Reshaping a nanobody against a STAS/SEC14 domain

The surface in question, on a STAS/SEC14 domain-containing protein from Asticcacaulis, spans several strands and a neighboring helical stretch, mixing leucines with polar and charged side chains. Every structure and binding effect here is computed, and none is measured.

Target: MPSELFKLSVDHDLKLISMRLKGSEASAYYVDRMLAGYDGIDAPCLYDWLLDYRQFSGIIEGQDVERLAQHWRDLADGQSAGSKIAVVTDDVLTPARANAFRHLFPKDEIRTFHDLNTALVWLKHIDVGR

Starting nanobody: QVQLQESGGGLVQAGGSLRLSCAASGSISGIFYTGWYRQAPGKQRELLASILGSDWEHYADSVKDRFTISRDNAKNTVYLQINSLKPEDTAVYYCNSLLRLRSGGVGEYWGQGTQVTVSS

Predicted starting complex, target first:
Amino acid sequence: MPSELFKLSVDHDLKLISMRLKGSEASAYYVDRMLAGYDGIDAPCLYDWLLDYRQFSGIIEGQDVERLAQHWRDLADGQSAGSKIAVVTDDVLTPARANAFRHLFPKDEIRTFHDLNTALVWLKHIDVGR
Amino acid sequence: QVQLQESGGGLVQAGGSLRLSCAASGSISGIFYTGWYRQAPGKQRELLASILGSDWEHYADSVKDRFTISRDNAKNTVYLQINSLKPEDTAVYYCNSLLRLRSGGVGEYWGQGTQVTVSS
């Protein structure tokens, strides 16, 4: 059952970490698994992120976002080059929530998308529209 | 060079089934992502199903009980099984894939489309 609520996949050649959240468990349940998912990934701060929230109906609480951000900074050793973070969601409130926490990830770019294809194209075509 | 080719469309009576294929060819080392779309005359193209990697599947609500996406890595082919077809499923069906190139990196490709026509 735990694998149905949280899934992680890593593409080392493309430097992409993909995570899918499903259901509405407590925010710490998902964040603990995101943090544990860094095990076995060398220098995860050099990766871009795909967060697939389309089956997620919960909320990631601010204190748990702060835990993610602190862990991210610790792994970067103060030398983050910046990551693209794509959030795929049907929820109309998620873009506002992502924007509210942007200050915790000052070197990273966070965008929300309604469909996986457009998120993946953005993650792989960095110089378009910039 | 690198191409995607759809096949498996055709004319079918309501309640029938088809299996669509999206075959990638050329100097590629694999498929990173495939999405199946359809477009009926006068309507916008809509996403039906997608697969990322080997088992990261997603389905539109309108088709999730009738359509199944799958892949065969040895053939560089992604399939869409479309069951219990209805006249409103009549459309041109397209595949979109992000392909790993032998030269390195990823390229985005669209197939030419295959017509599905469902008669009542």
């Amino acid at each position: 059952m735990p694998s149905e609520l949280f899934k992680l996949s890593v593409d080392h050649d493309l430097k992409l970490i993909s995570m899918r959240l499903k259901g509405s468990e407590a925010s710490a349940y998902y964040v603990d698994r995101m943090l544990a998912g860094y095990d076995g990934i060398d220098a995860p701060c050099l990766y871009d992120w795909l967060l697939d929230y389309r089956q997620f109906s919960g909320i990631i609480e601010g204190q748990d976002v702060e835990r993610l951000a602190q862990h991210w900074r610790d792994l970067a050793d103060g030398q983050s080059a910046g990551s693209k973070i794509a959030v795929v969601t049907d929820d109309v409130l998620t873009p506002a929530r992502a924007n509210a926490f942007r200050h915790l990830f000052p070197k990273d770019e966070i965008r929300t998308f309604h469909d996986l294809n457009t998120a993946l194209v953005w993650l792989k075509h960095i110089d378009v529209g910039r | 060079q690198v191409q995607l080719q759809e096949s498996g469309g055709g004319l079918v009576q309501a309640g029938g089934s088809l299996r669509l294929s999206c075959a990638a060819s050329g100097s590629i080392s694999g498929i990173f992502y495939t999405g199946w779309y359809r477009q009926a005359p006068g309507k916008q193209r809509e996403l039906l199903a997608s697969i990322l990697g080997s088992d990261w599947e997603h389905y539109a609500d309108s088709v999730k009980d009738r359509f199944t996406i799958s892949r065969d890595n040895a053939k560089n082919t992604v399939y869409l099984q479309i069951n219990s077809l209805k006249p409103e499923d009549t459309a041109v069906y397209y595949c979109n894939s992000l392909l790993r190139l032998r030269s390195g990196g990823v390229g985005e490709y669209w197939g030419q489309g295959t017509q599905v026509t469902v008669s009542s």

Numbering runs sequentially along each chain, without an antibody scheme. Every swap is made in the nanobody and judged against the parent sequence, the best design up to that point.

Problem. L52 in CDR2 rests against the target's L116. What does L52I do?

Solution. Predicted affinity is lower, and no reliable pose emerges. Isoleucine is equally greasy but branches nearer the backbone, so shape probably matters here.

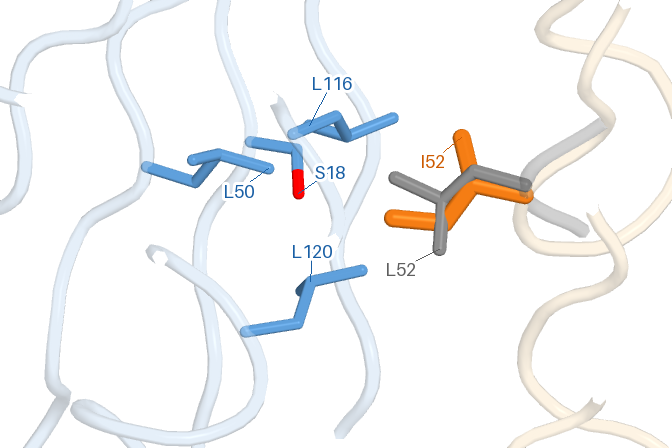
L52I beside target S18, L50, L116 and L120, with the old side chain gray, the new one orange and target residues blue. The close-ups each come from a single predicted structure, whose polar contacts are dashed; some don't hold up in repeat predictions, and the text doesn't count them.

Problem. Y33 in CDR1 lies across target L116, N117 and L120. How does Y33D fare?

Solution. It comes out behind in the prediction, with its placement uncertain. A short, charged aspartate is probably poor cover for two leucines.

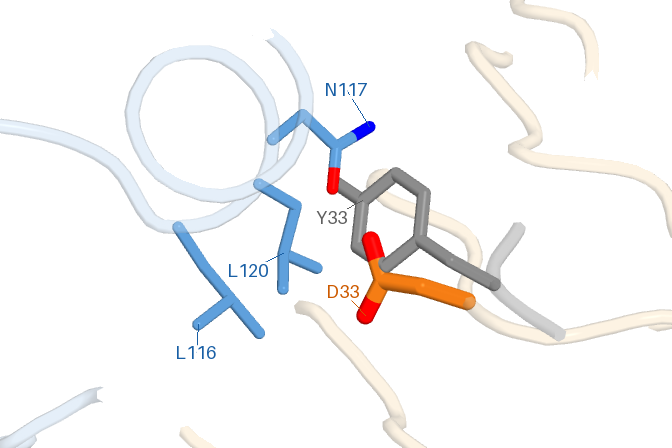
Y33D with target L116, N117 and L120.

Problem. W56 in CDR2 covers target K7, S9, S18, M19 and R20, and hydrogen bonds to target D52. What follows from W56T?

Solution. Predicted binding is weaker, and the model finds no convincing pose. Threonine is likely too small to span this patch of strands.

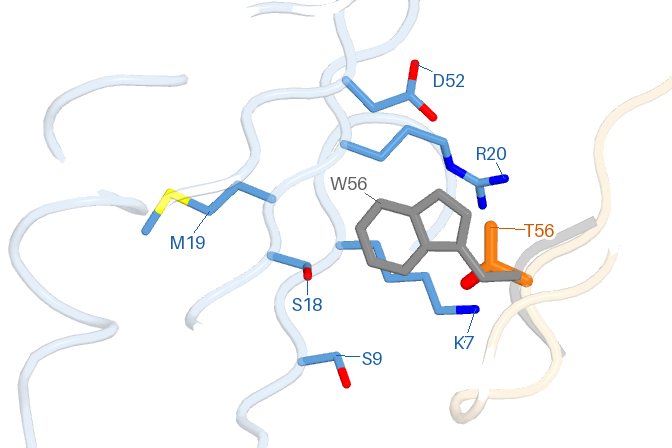
W56T with target K7, S9, S18, M19, R20 and D52.

Problem. Y33 covers the target's helix, while S50 in CDR2 only grazes target L116. What about Y33F/S50N?

Solution. Predicted affinity increases, and this becomes the parent sequence. F33 keeps the tyrosine's partners, and N50 brushes target R54, D115 and L116. A ring without a hydroxyl may suit the leucines better, though the two swaps cannot be credited separately.

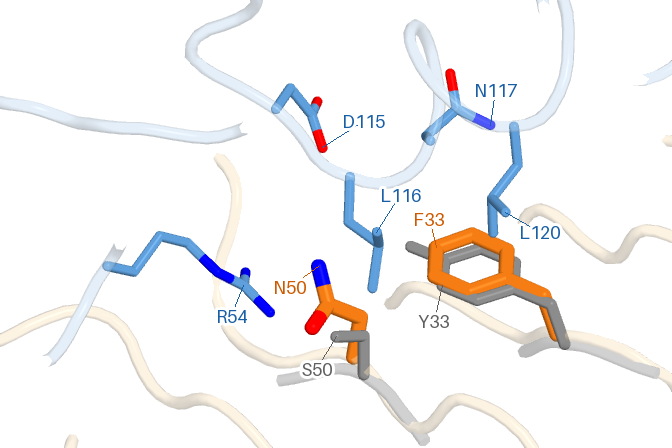
Y33F/S50N with target R54, D115, L116, N117 and L120.

Problem. In CDR3, L98 touches target L120, and E108 hydrogen bonds to target N117 and leans on V121. What happens with L98Y/E108K?

Solution. Predicted affinity is much lower, with no dependable pose. Tyrosine may crowd the helix, or lysine may fail to replace glutamate as a hydrogen bond acceptor.

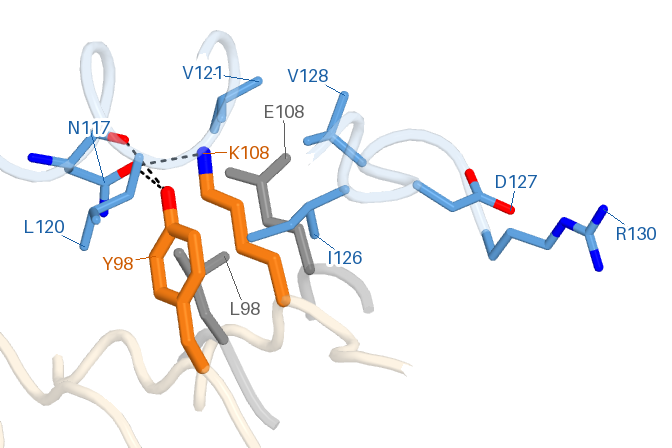
L98Y/E108K with target residues including N117, L120 and V121.

Problem. N50 skims target R54, D115 and L116, and L52 sits against L116. Where does N50T/L52N land?

Solution. Far behind in the prediction, without a settled pose. A polar amide in place of a packing leucine is a plausible cause, but threonine may contribute.

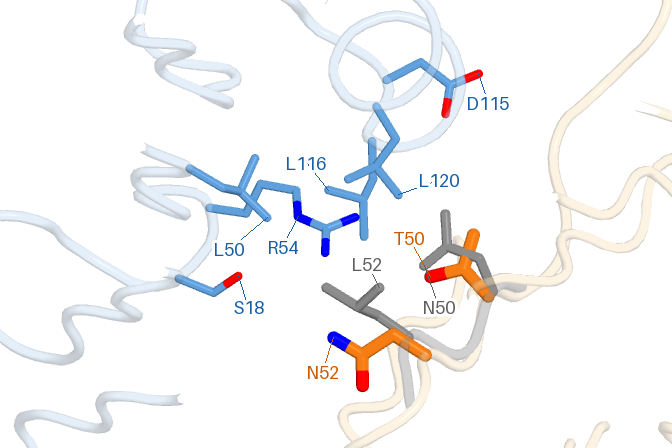
N50T/L52N with target residues including R54, D115, L116 and L120.

Problem. W56 lies on the strands and still bonds to target D52, while R100 in CDR3 forms a salt bridge with target D11. What does W56F/R100L do?

Solution. Predicted binding is much stronger, and both swaps enter the parent sequence. F56 covers the same strand residues without the hydrogen bond, and L100 grazes target L14 and K124.

The whole pose shifts. Nanobody F32 gains target K124, and L52 now meets target L16 and L120. Nanobody Y37 loses its hydrogen bond to target D115, D55 its salt bridge with K7, and H58 its contact with R54. Better nonpolar packing seems to outweigh the lost polar pairs, though neither swap is tested alone.

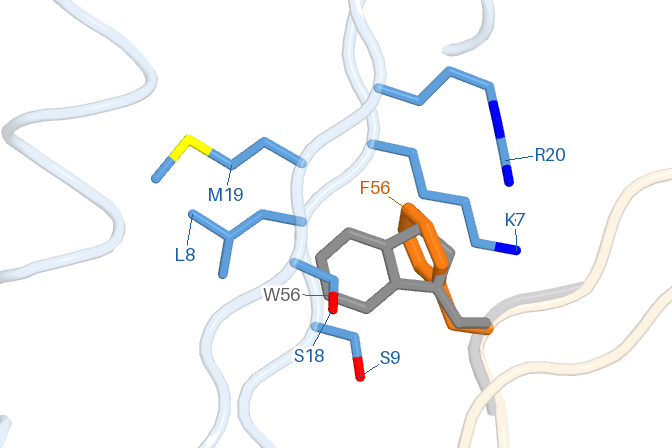
W56F with target K7, L8, S9, S18, M19 and R20.

Problem. S54 in CDR2 makes only glancing contact with target D11. How does S54N compare?

Solution. Predicted affinity decreases sharply, and the pose becomes uncertain. So light a contact does not explain this; perhaps the loop needs a small residue here.

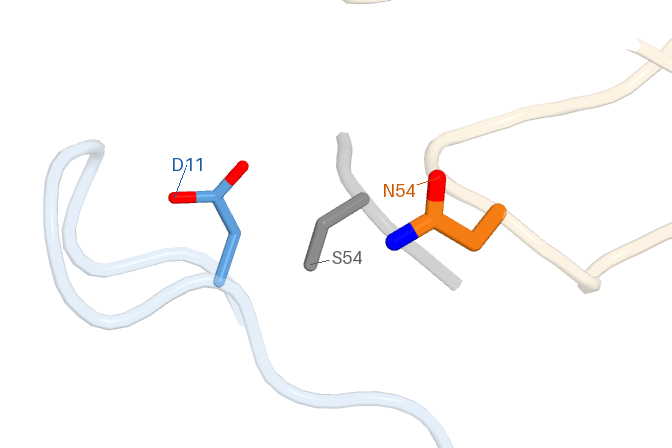
S54N with target D11.

Problem. E57 in CDR2 makes backbone hydrogen bonds with target K7 and R20 and a salt bridge with K7. V106 in CDR3 rests on target K124. What comes of E57R/V106L?

Solution. The pair is predicted to destabilize the complex greatly, leaving no trustworthy pose. Arginine would bring positive charge to an already positive patch, although the larger leucine could also interfere.

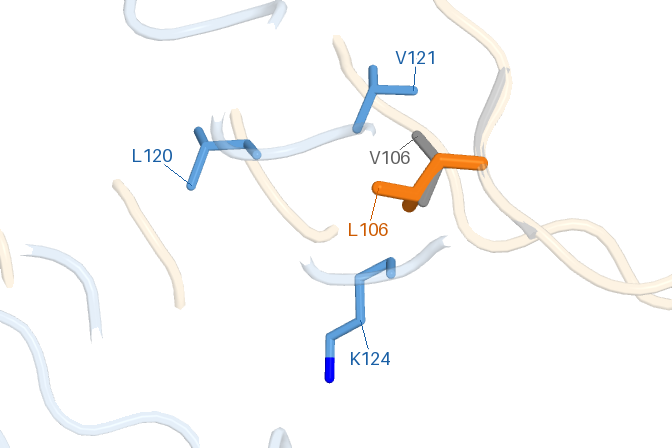
V106L with target L120, V121 and K124.

Problem. F33 covers target L116 and L120, and L100 just reaches L14 and K124. What about F33N/L100R?

Solution. Predicted binding is far weaker. N33 hydrogen bonds to target N117 and keeps L120 but gives up L116, and R100 only grazes L14, without regaining the D11 bridge.

Nanobody N50 and H58 pick up target R54, and D55 replaces E57 in backbone bonding to K7, while L52 loses target L16. The added polar contacts apparently cannot make up for lost leucine packing.

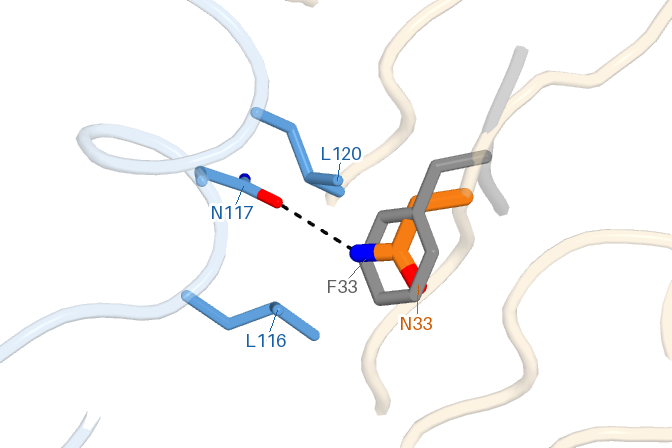
F33N with target L116, N117 and L120.

Problem. F33 lies on the helix leucines and F56 on the strands from target K7 to R20. What does F33L/F56L do?

Solution. It comes out far behind in the prediction and has no reliable placement. Both side chains remain hydrophobic, which suggests that at least one site needs a ring's breadth.

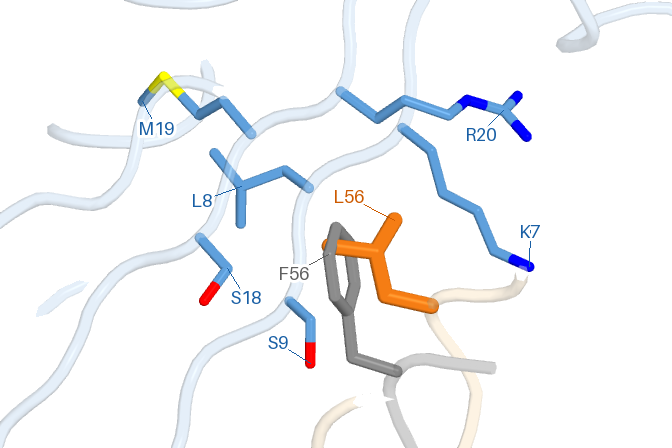
F56L with target K7, L8, S9, S18, M19 and R20.

Problem. S29 in CDR1 has no consistent partner on the target. What follows from S29F?

Solution. Predicted affinity is lower. F29 finds no steady partner either, E57 loses its backbone bond to target K7, and framework K64 comes near the like-charged target K22. Any effect is probably indirect.

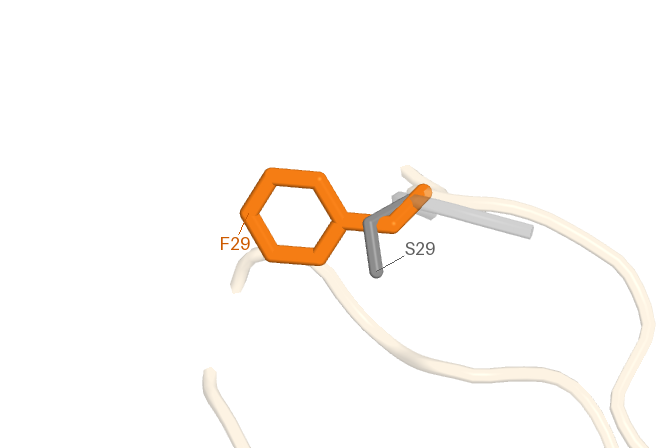
S29F, with no target residue close enough to draw.

Problem. H58 in CDR2 leans against target R20. How does H58F fare?

Solution. The swap is predicted to stabilize the complex and joins the parent sequence. F58 keeps the same partner, so the contacts alone do not explain the gain. A less polar ring may lie more favorably along arginine.

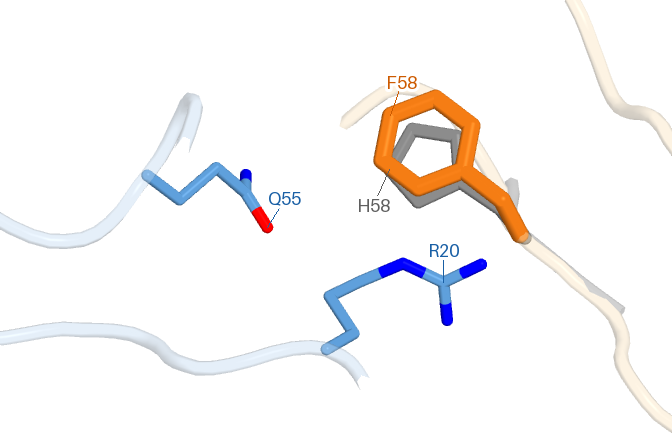
H58F with target R20 and Q55.

Problem. L52 nestles against target L16 and L120, and E108 hydrogen bonds to target N117. What happens with L52D/E108D?

Solution. Predicted affinity falls steeply, and no clear pose remains. Burying a carboxylate among leucines is probably costly, and the shorter D108 may not reach N117.

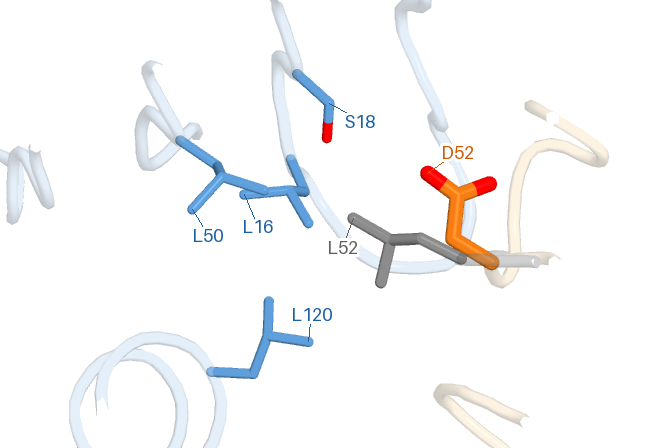
L52D with target L16, S18, L50 and L120.

Problem. F33 still covers target L116 and L120, and F56 the strand patch. Where does F33I/F56E land?

Solution. Predicted binding is much weaker, with the pose unresolved. Glutamate might seem to suit target K7 and R20, but any attraction appears insufficient to offset removing both rings.

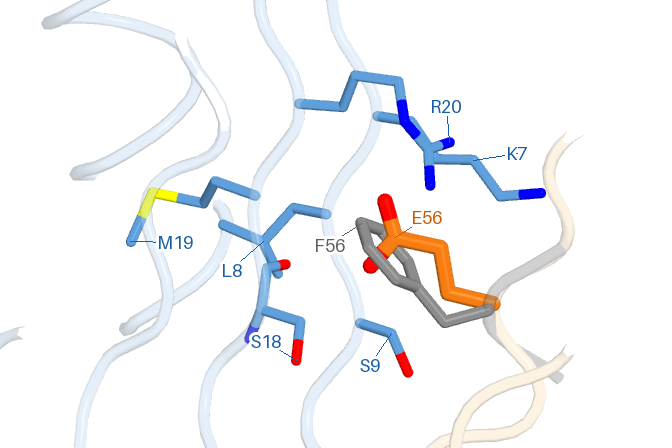
F56E with target K7, L8, S9, S18, M19 and R20.

Problem. N50 brushes target L116, and L100 brushes target L14. What does N50S/L100R, restoring both starting residues, do?

Solution. Predicted affinity is far lower, and the model cannot place the nanobody with confidence. At least one of these positions evidently matters more than its light contacts suggest. Both designs that restore R100 fall far behind in the prediction, but neither isolates it.

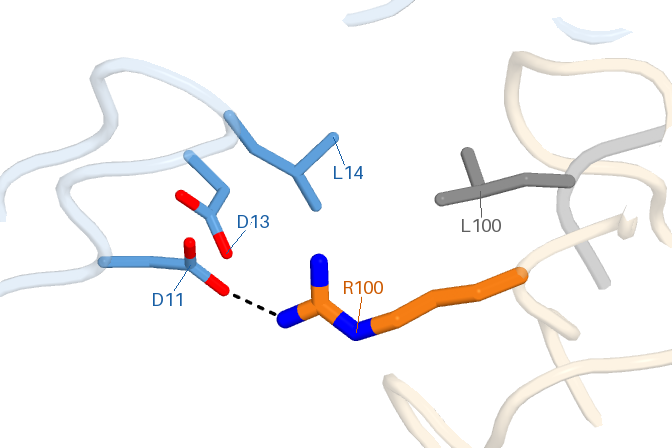
L100R with target D11, D13 and L14.

The best design overall carries Y33F/S50N/W56F/H58F/R100L. It comes out far ahead of the start in the prediction, with a confidently modelled interface.

Final nanobody: QVQLQESGGGLVQAGGSLRLSCAASGSISGIFFTGWYRQAPGKQRELLANILGSDFEFYADSVKDRFTISRDNAKNTVYLQINSLKPEDTAVYYCNSLLLLRSGGVGEYWGQGTQVTVSS

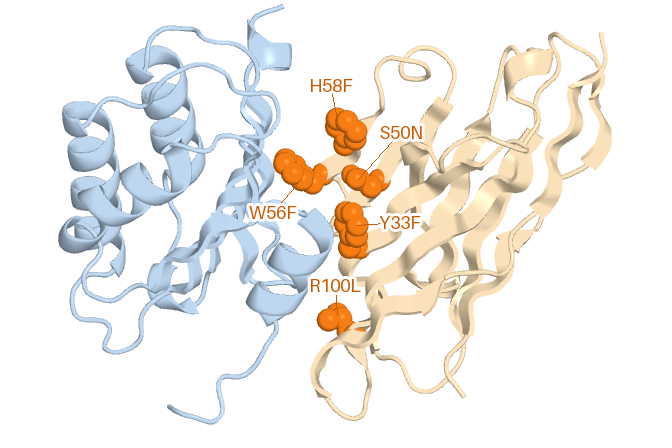
The final complex, with the target pale blue, the nanobody pale orange and side chains that differ from the start as orange spheres.

What does this target want? The predictions favor nonpolar cover for its L14, L16, L116, L120 and V121, supplied by nanobody F32, F33, L52 and L98. On the strands they favor phenylalanine at nanobody position 56, and another at 58 against target R20.

Around this core, the favored design keeps polar partners: nanobody D55 for target S9, E57 for K7, and N96 and E108 for N117. It also keeps V106 against target K124, a small serine at 54, and N50 and L100, whose individual roles remain unresolved.

The predictions argue against giving up the rings at nanobody positions 33 and 56, putting isoleucine or a polar residue at 52, and adding bulk at 29 or 54. Less certainly, since these swaps come in pairs, they disfavor positive charge at 57, 100 and 108.